Side-chain substitutions in a minibinder against Paenibacillus DinB

Our target is the damage-inducible protein DinB from Paenibacillus. The site is mostly helical, with hydrophobic and aromatic side chains set among charged ones, and the binder is a miniprotein of 69 residues.

Here is the target sequence: MDIAFELIESMLVKFRSEKKWTLQALEQLSEEDITSSPTTDSIANLVAHISGAVHSRIETILLDIPDTRDREREFEKGLEMSKEQAIKMTRDAFDIIIQYLERLQSNPELLMTQPFLNLPTLTYSQVNNETTALNLMIAMVREVHYHTGQIIYAAKMRKGQLVWQYD

And here is the starting binder: SDILEKLDELEELLKKFDHYDIDIAEKFFDLMDQIYDFHDFEFDPSDEEVAEEGEEYFDRMGRIIKRLV

Structure prediction before any mutation:
Amino acid sequence: MDIAFELIESMLVKFRSEKKWTLQALEQLSEEDITSSPTTDSIANLVAHISGAVHSRIETILLDIPDTRDREREFEKGLEMSKEQAIKMTRDAFDIIIQYLERLQSNPELLMTQPFLNLPTLTYSQVNNETTALNLMIAMVREVHYHTGQIIYAAKMRKGQLVWQYD
Amino acid sequence: SDILEKLDELEELLKKFDHYDIDIAEKFFDLMDQIYDFHDFEFDPSDEEVAEEGEEYFDRMGRIIKRLV
């Protein structure tokens, strides 16, 4: 179906772009900027949360990797994370998403037919509207977009103006 | 402004449909294309008017999105 292939291509464009901009923002931060959380979640918390969400929805549900997510720790005050760790976790999370979508390019029907192979420890009712890979990816698109926006905004709060590489 | 209007449209789409088929998903992605680039470069916490709009965007978007999974 042409529409399924086009949606996969659109998602790839979005996630590749968000990967690029989010990594560029993180690279401009100091070690202190990663863990600073005067009033809100730290950038470390946001990175850990994106990583955990990708693990649950893609690795566990779609790829049958055992659930090792500790969601409570993602929001822990004072969560320790080096700049190098934040960059690696962010890159790895986006690569998991992108590689999964790249696998679907050869069989776009899996967007609608991919079986759920495992379930995370989160309540099953929270994935009711996420009954297909398509619906899971819709949740990923909006949630990742929101949290990467929070990271970039927080980076601007810490550094003022950021420098972007457009290529 | 226009971004808050797009958030209204997104919220209505997500409320109206509890399961997306491929045609409804296409509408979701068209709407997300309109939202996508705005926040990366438009919100600037150092400009008071832009910062206020950014704070409203993040507050409303956060309420639209569950922090789970």

Every structure and every judgment about binding that follows is computed, and none is measured. Each mutant is built from, and compared with, the best design so far, which I call the current lead.

We begin with P45M. The binder's P45 lies in a loop, resting against Y153, K156 and M157 of the target. Introducing P45M is predicted to lower binding, so we keep the starting design. The mutant cannot be placed on the target with confidence, but proline restricts the backbone, and it may be holding this loop in shape.

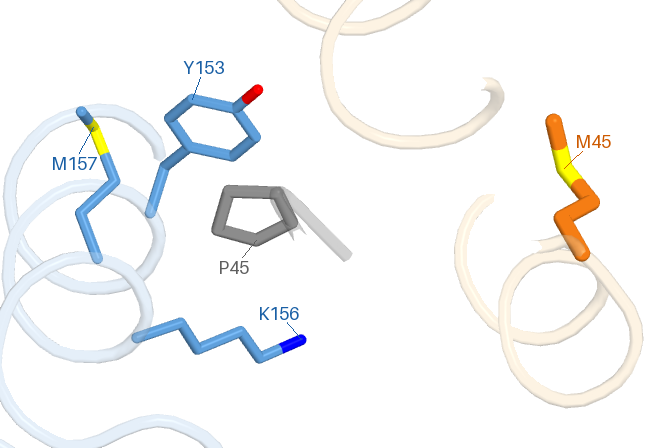
P45M, overlaid on the earlier design's pose, with the old side chain in gray, the new one in orange, and target residues Y153, K156 and M157 in blue. These views use one predicted model apiece and draw its polar contacts as dashes; the description keeps to bonds found in a majority of the models.

Next is Y36F, in the binder's second helix. The tyrosine touches the target's S17, E18 and H145, and hydrogen bonds to S17 and the backbone of E18. This substitution leaves predicted binding about as it is, and it is not kept. Phenylalanine gives up the hydrogen bonds but lies against the target's K14, E18, V141 and H145, so ring packing seems to be enough here.

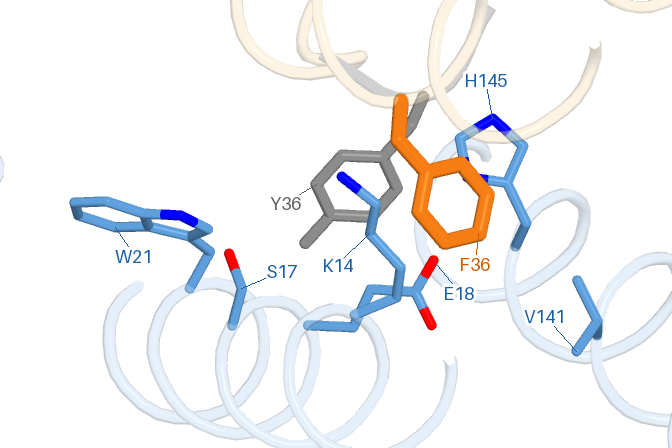
Y36F among target residues K14, S17, E18, W21, V141 and H145.

In the third helix, E55I replaces a glutamate that only grazes the target's Y153. The computed verdict is that it destabilizes binding. No reliable arrangement of the complex emerges, so contacts cannot tell us why.

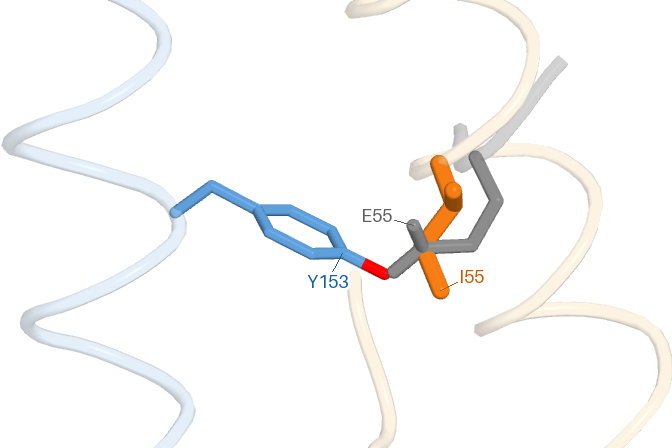
E55I, overlaid on the earlier design's pose, beside target residue Y153.

I35Q changes a second-helix isoleucine in light contact with the target's H145. The complex is predicted to be looser than with the current lead. Again the binder's placement is uncertain. Perhaps isoleucine supports the binder's own hydrophobic packing in a way that polar glutamine cannot.

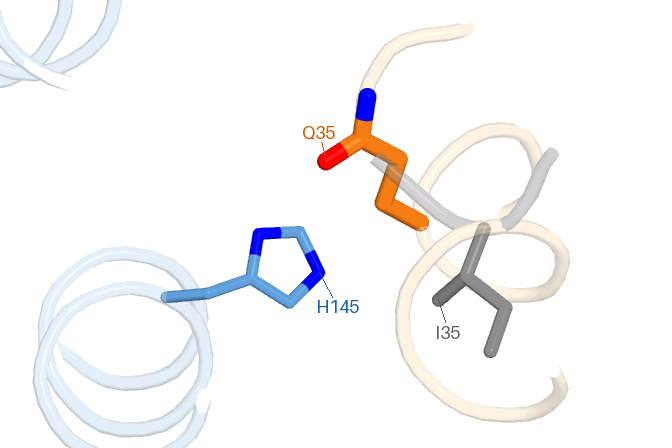
I35Q, overlaid on the earlier design's pose, beside target residue H145.

V69Q sits at the binder's C-terminus, where valine brushes the target's R57 and E143. Introducing it is expected to raise binding, and this mutant becomes the current lead. The glutamine only skims the target's R71, while elsewhere the binder's Y20 gains packing against the target's N135. These contacts explain little, though a polar side chain may suit a chain end near charged residues.

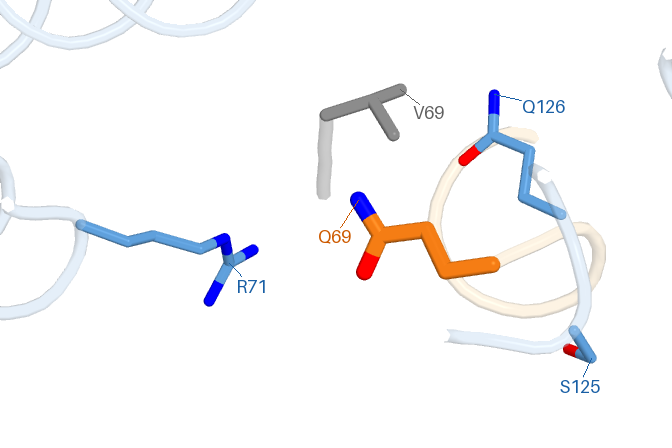
V69Q, with the old binder overlaid on the new pose, near target residues R71, S125 and Q126.

Now take D40A, in the second helix. In the current lead, this aspartate has a backbone hydrogen bond with the target's K156. The substitution weakens modelled binding, and we keep the lead we have. Alanine retains the bond, and the binder's Y36 gains contact with the target's W21, but its P45 loses contact with the target's Y153. That loss may outweigh the gain.

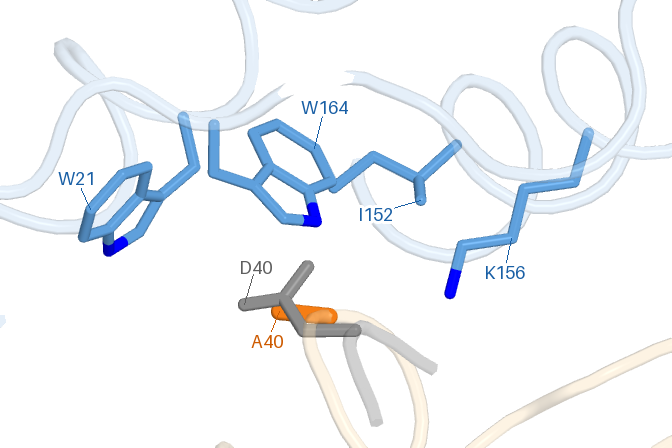
D40A with target residues W21, I152, K156 and W164.

D21G alters the loop just before the second helix, where aspartate hardly reaches the target's L134. The prediction is that it strongly destabilizes binding. Glycine has the same faint contact, but the binder's H19 loses its hydrogen bond to the target's T131. Glycine's flexibility probably unsettles a loop that positions other residues.

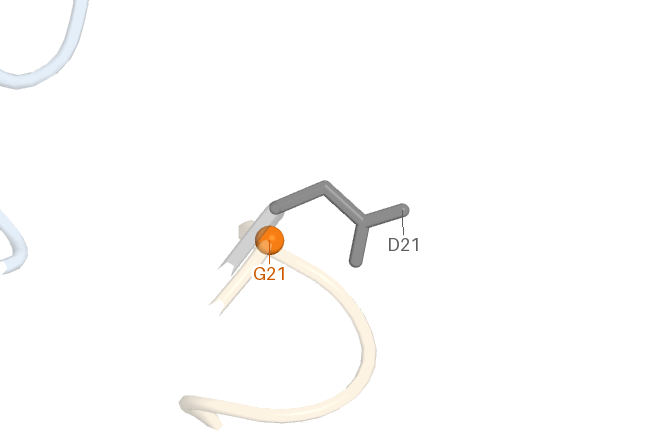
D21G, with no target residue close enough to be drawn.

With F28I, we change a second-helix ring that presses against the target's I138, V141 and R142. The complex is predicted to be far tighter, so the current lead now carries both V69Q and F28I. Of those partners, isoleucine keeps only I138, and the nearby binder loop trades contacts. Its F17 settles against the target's L134 and N135, and its H19 gains a backbone hydrogen bond with the target's T132, while its Y20 lets go of the target's N135 and I138. My reading is that the smaller side chain lets this loop seat better.

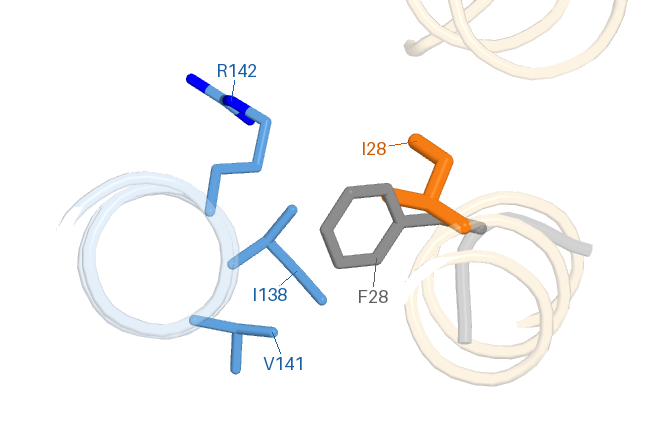
F28I facing target residues I138, V141 and R142.

F58Q is in the third helix. The phenylalanine nestles among the target's Y146, G149, Q150 and Y153, with a backbone hydrogen bond to Y146. Introducing glutamine is predicted to lower binding sharply. It holds on to just Q150 and Y153, and the whole binder shifts. The binder's L10 and E11 reach the target's Y146, and E11 forms a salt bridge with the target's R142, but the binder's F17 and H19 lose contacts. A flat ring over the space left by a glycine appears to be an anchor that glutamine cannot replace.

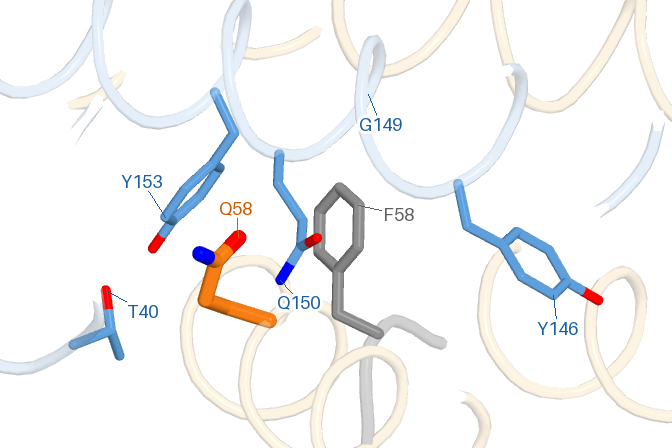
F58Q with target residues Y146, G149, Q150 and Y153.

In the same helix, A51E replaces an alanine at the edge of the target's Y153. The computed verdict is strongly destabilizing for binding. There is no trustworthy structure to inspect, but a longer, charged side chain may simply not fit here.

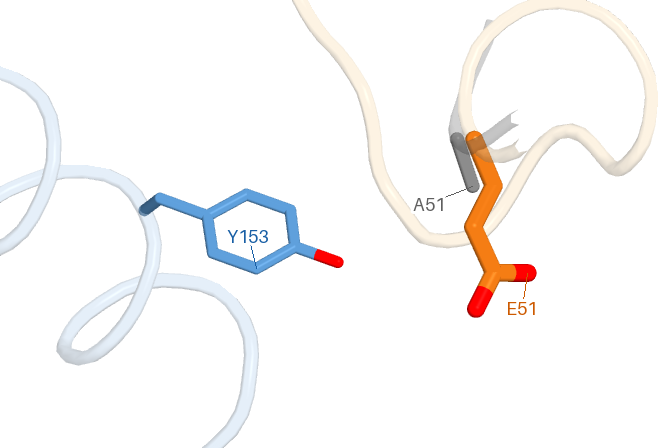
A51E beside target residue Y153.

H39I takes us back to the second helix, where histidine lies against the target's G149 and hydrogen bonds to the backbone of its H145. We get a complex that is expected to be looser than the current lead's. Isoleucine still meets G149, but its side chain cannot hydrogen bond, and the binder's H19 also loses its bond to the target's T131. Either loss could contribute.

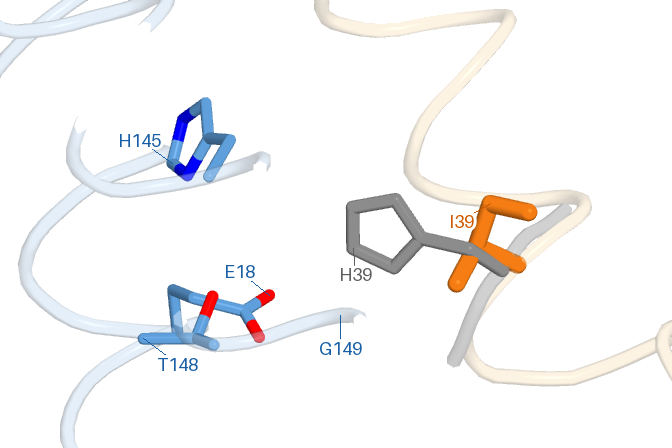
H39I with target residues E18, H145, T148 and G149.

A25L enlarges a second-helix alanine that sits against the target's L134 and I138. Introducing it lowers predicted binding by a wide margin. Leucine meets the target's L7 instead. Despite some new packing elsewhere, the binder's F17 comes away from the target's N135, and its H19 from the target's T131. The likely reason is that close approach here needs a small residue.

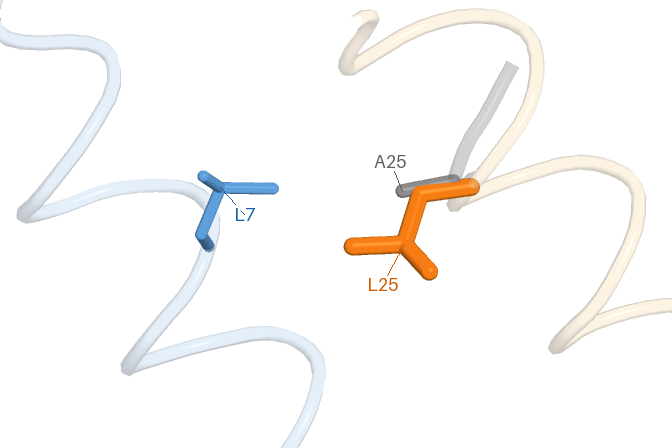
A25L, with the old binder overlaid on the new pose, beside target residue L7.

E55M revisits the third-helix glutamate, which in the current lead rests against the target's Y153. This substitution weakens computed binding. Methionine makes only glancing contact with that ring. Since isoleucine also fares worse, the position may prefer a polar or charged side chain to a hydrophobic one.

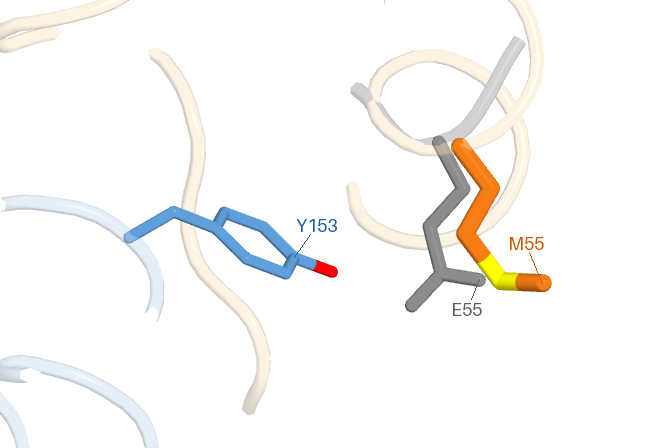
E55M beside target residue Y153.

D40A now comes up on the lead that includes F28I. Here the aspartate has its backbone hydrogen bond with the target's K156, touches the target's I152, and lies close to the negative charge of the target's E18. The complex is predicted to be much tighter, and D40A joins the current lead.

The binder shifts, and alanine keeps the K156 bond while adding both packing and a backbone hydrogen bond with the target's W164. In the binder's loop, H19 picks up the target's L134 and I138, and Y20 reaches the target's I3, as F17 and H19 give up some earlier contacts. Relief of charge repulsion is a plausible reason. The close approach to E18 is absent from the lead in which this same substitution does worse, which may explain the opposite outcomes.

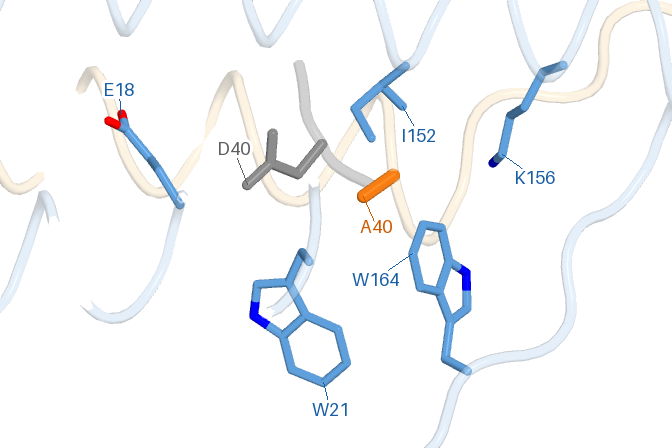
D40A with target residues E18, W21, I152, K156 and W164.

Next door, F41M replaces a ring that sits among the target's W21, W164 and Y166. The modelled verdict is a large destabilization of binding. Methionine only brushes the target's K156, Q161, W164 and Y166. The binder's Y36 changes hydrogen-bond partners, and its Y20 leaves the target's I3 and A4. This aromatic cluster seems to need a broad, rigid ring.

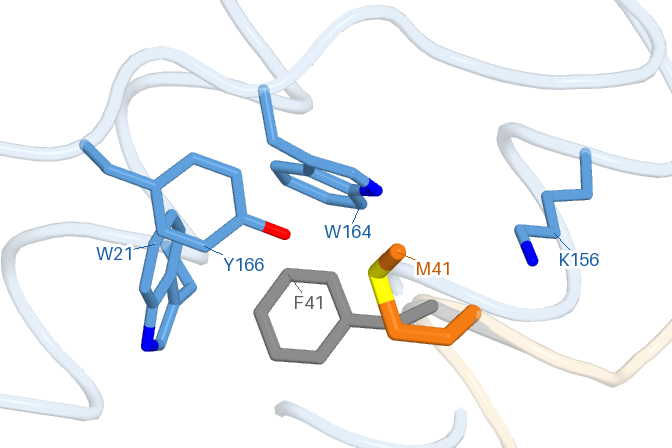
F41M with target residues W21, K156, W164 and Y166.

Y20F removes the hydroxyl from a loop tyrosine that spans the target's I3, A4, L7, M112 and L134. The resulting complex is expected to be looser, and the current lead stands. Phenylalanine keeps I3, L7 and L134. The binder's I22 and F29 gain some packing, but its H19 loses the target's L134 and N135, including a hydrogen bond to the latter. The hydroxyl has no evident hydrogen bond to the target, so it may matter through its reach or by positioning the loop.

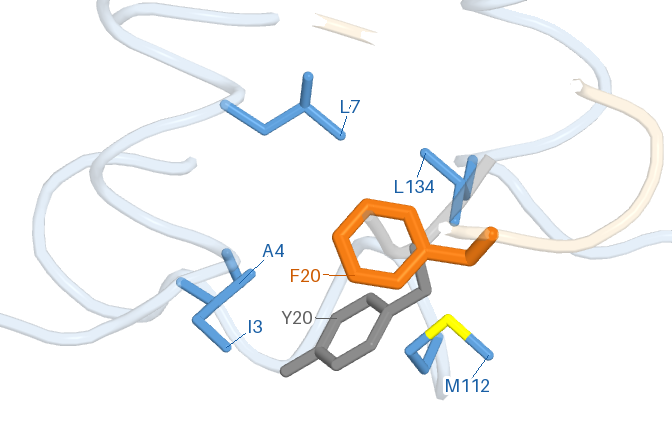
Y20F among target residues I3, A4, L7, M112 and L134.

The best design of the series therefore carries F28I, D40A and V69Q. It is predicted to bind far better than the start, with a confidently modelled interface.

Its sequence is: SDILEKLDELEELLKKFDHYDIDIAEKIFDLMDQIYDFHAFEFDPSDEEVAEEGEEYFDRMGRIIKRLQ

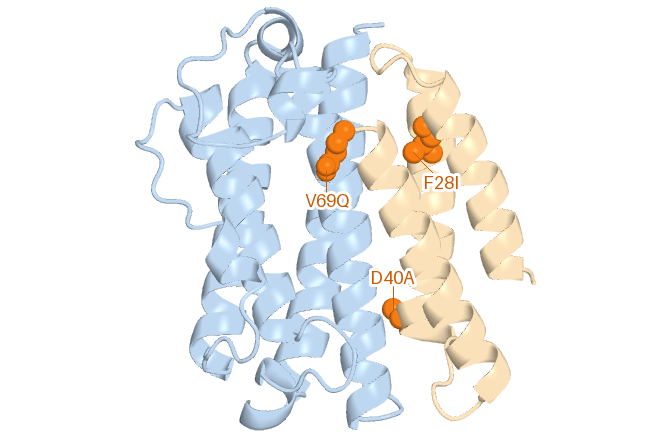
The whole final complex, with the target in pale blue, the binder in pale orange, and the side chains that differ from the start as orange spheres.

So what does this target want? The predictions favor aromatic anchors on the binder: F58 against the target's Y146, G149, Q150 and Y153, F41 among its W21, W164 and Y166, and Y20 on the hydrophobic patch around its L7 and L134. At binder position 36, either ring serves in the starting design, although the final tyrosine hydrogen bonds to the target's T22. The final model also has the binder's F29 and M32 against the target's V141, and a salt bridge from the binder's D33 to the target's K14, though no mutant tests these.

Around the anchors, the predictions favor modest side chains on the binder: alanine at 25 and 51, isoleucine over phenylalanine at 28, and alanine at 40 when aspartate would sit near the target's E18. They also favor keeping the binder's D21 and P45 in the loops, its hydrophobic I35, and its polar H39, E55 and Q69, the last of which ends up hydrogen bonded to the target's E143. They argue against replacing anchor rings with flexible chains, loosening the loops, and adding bulk where the two proteins come close.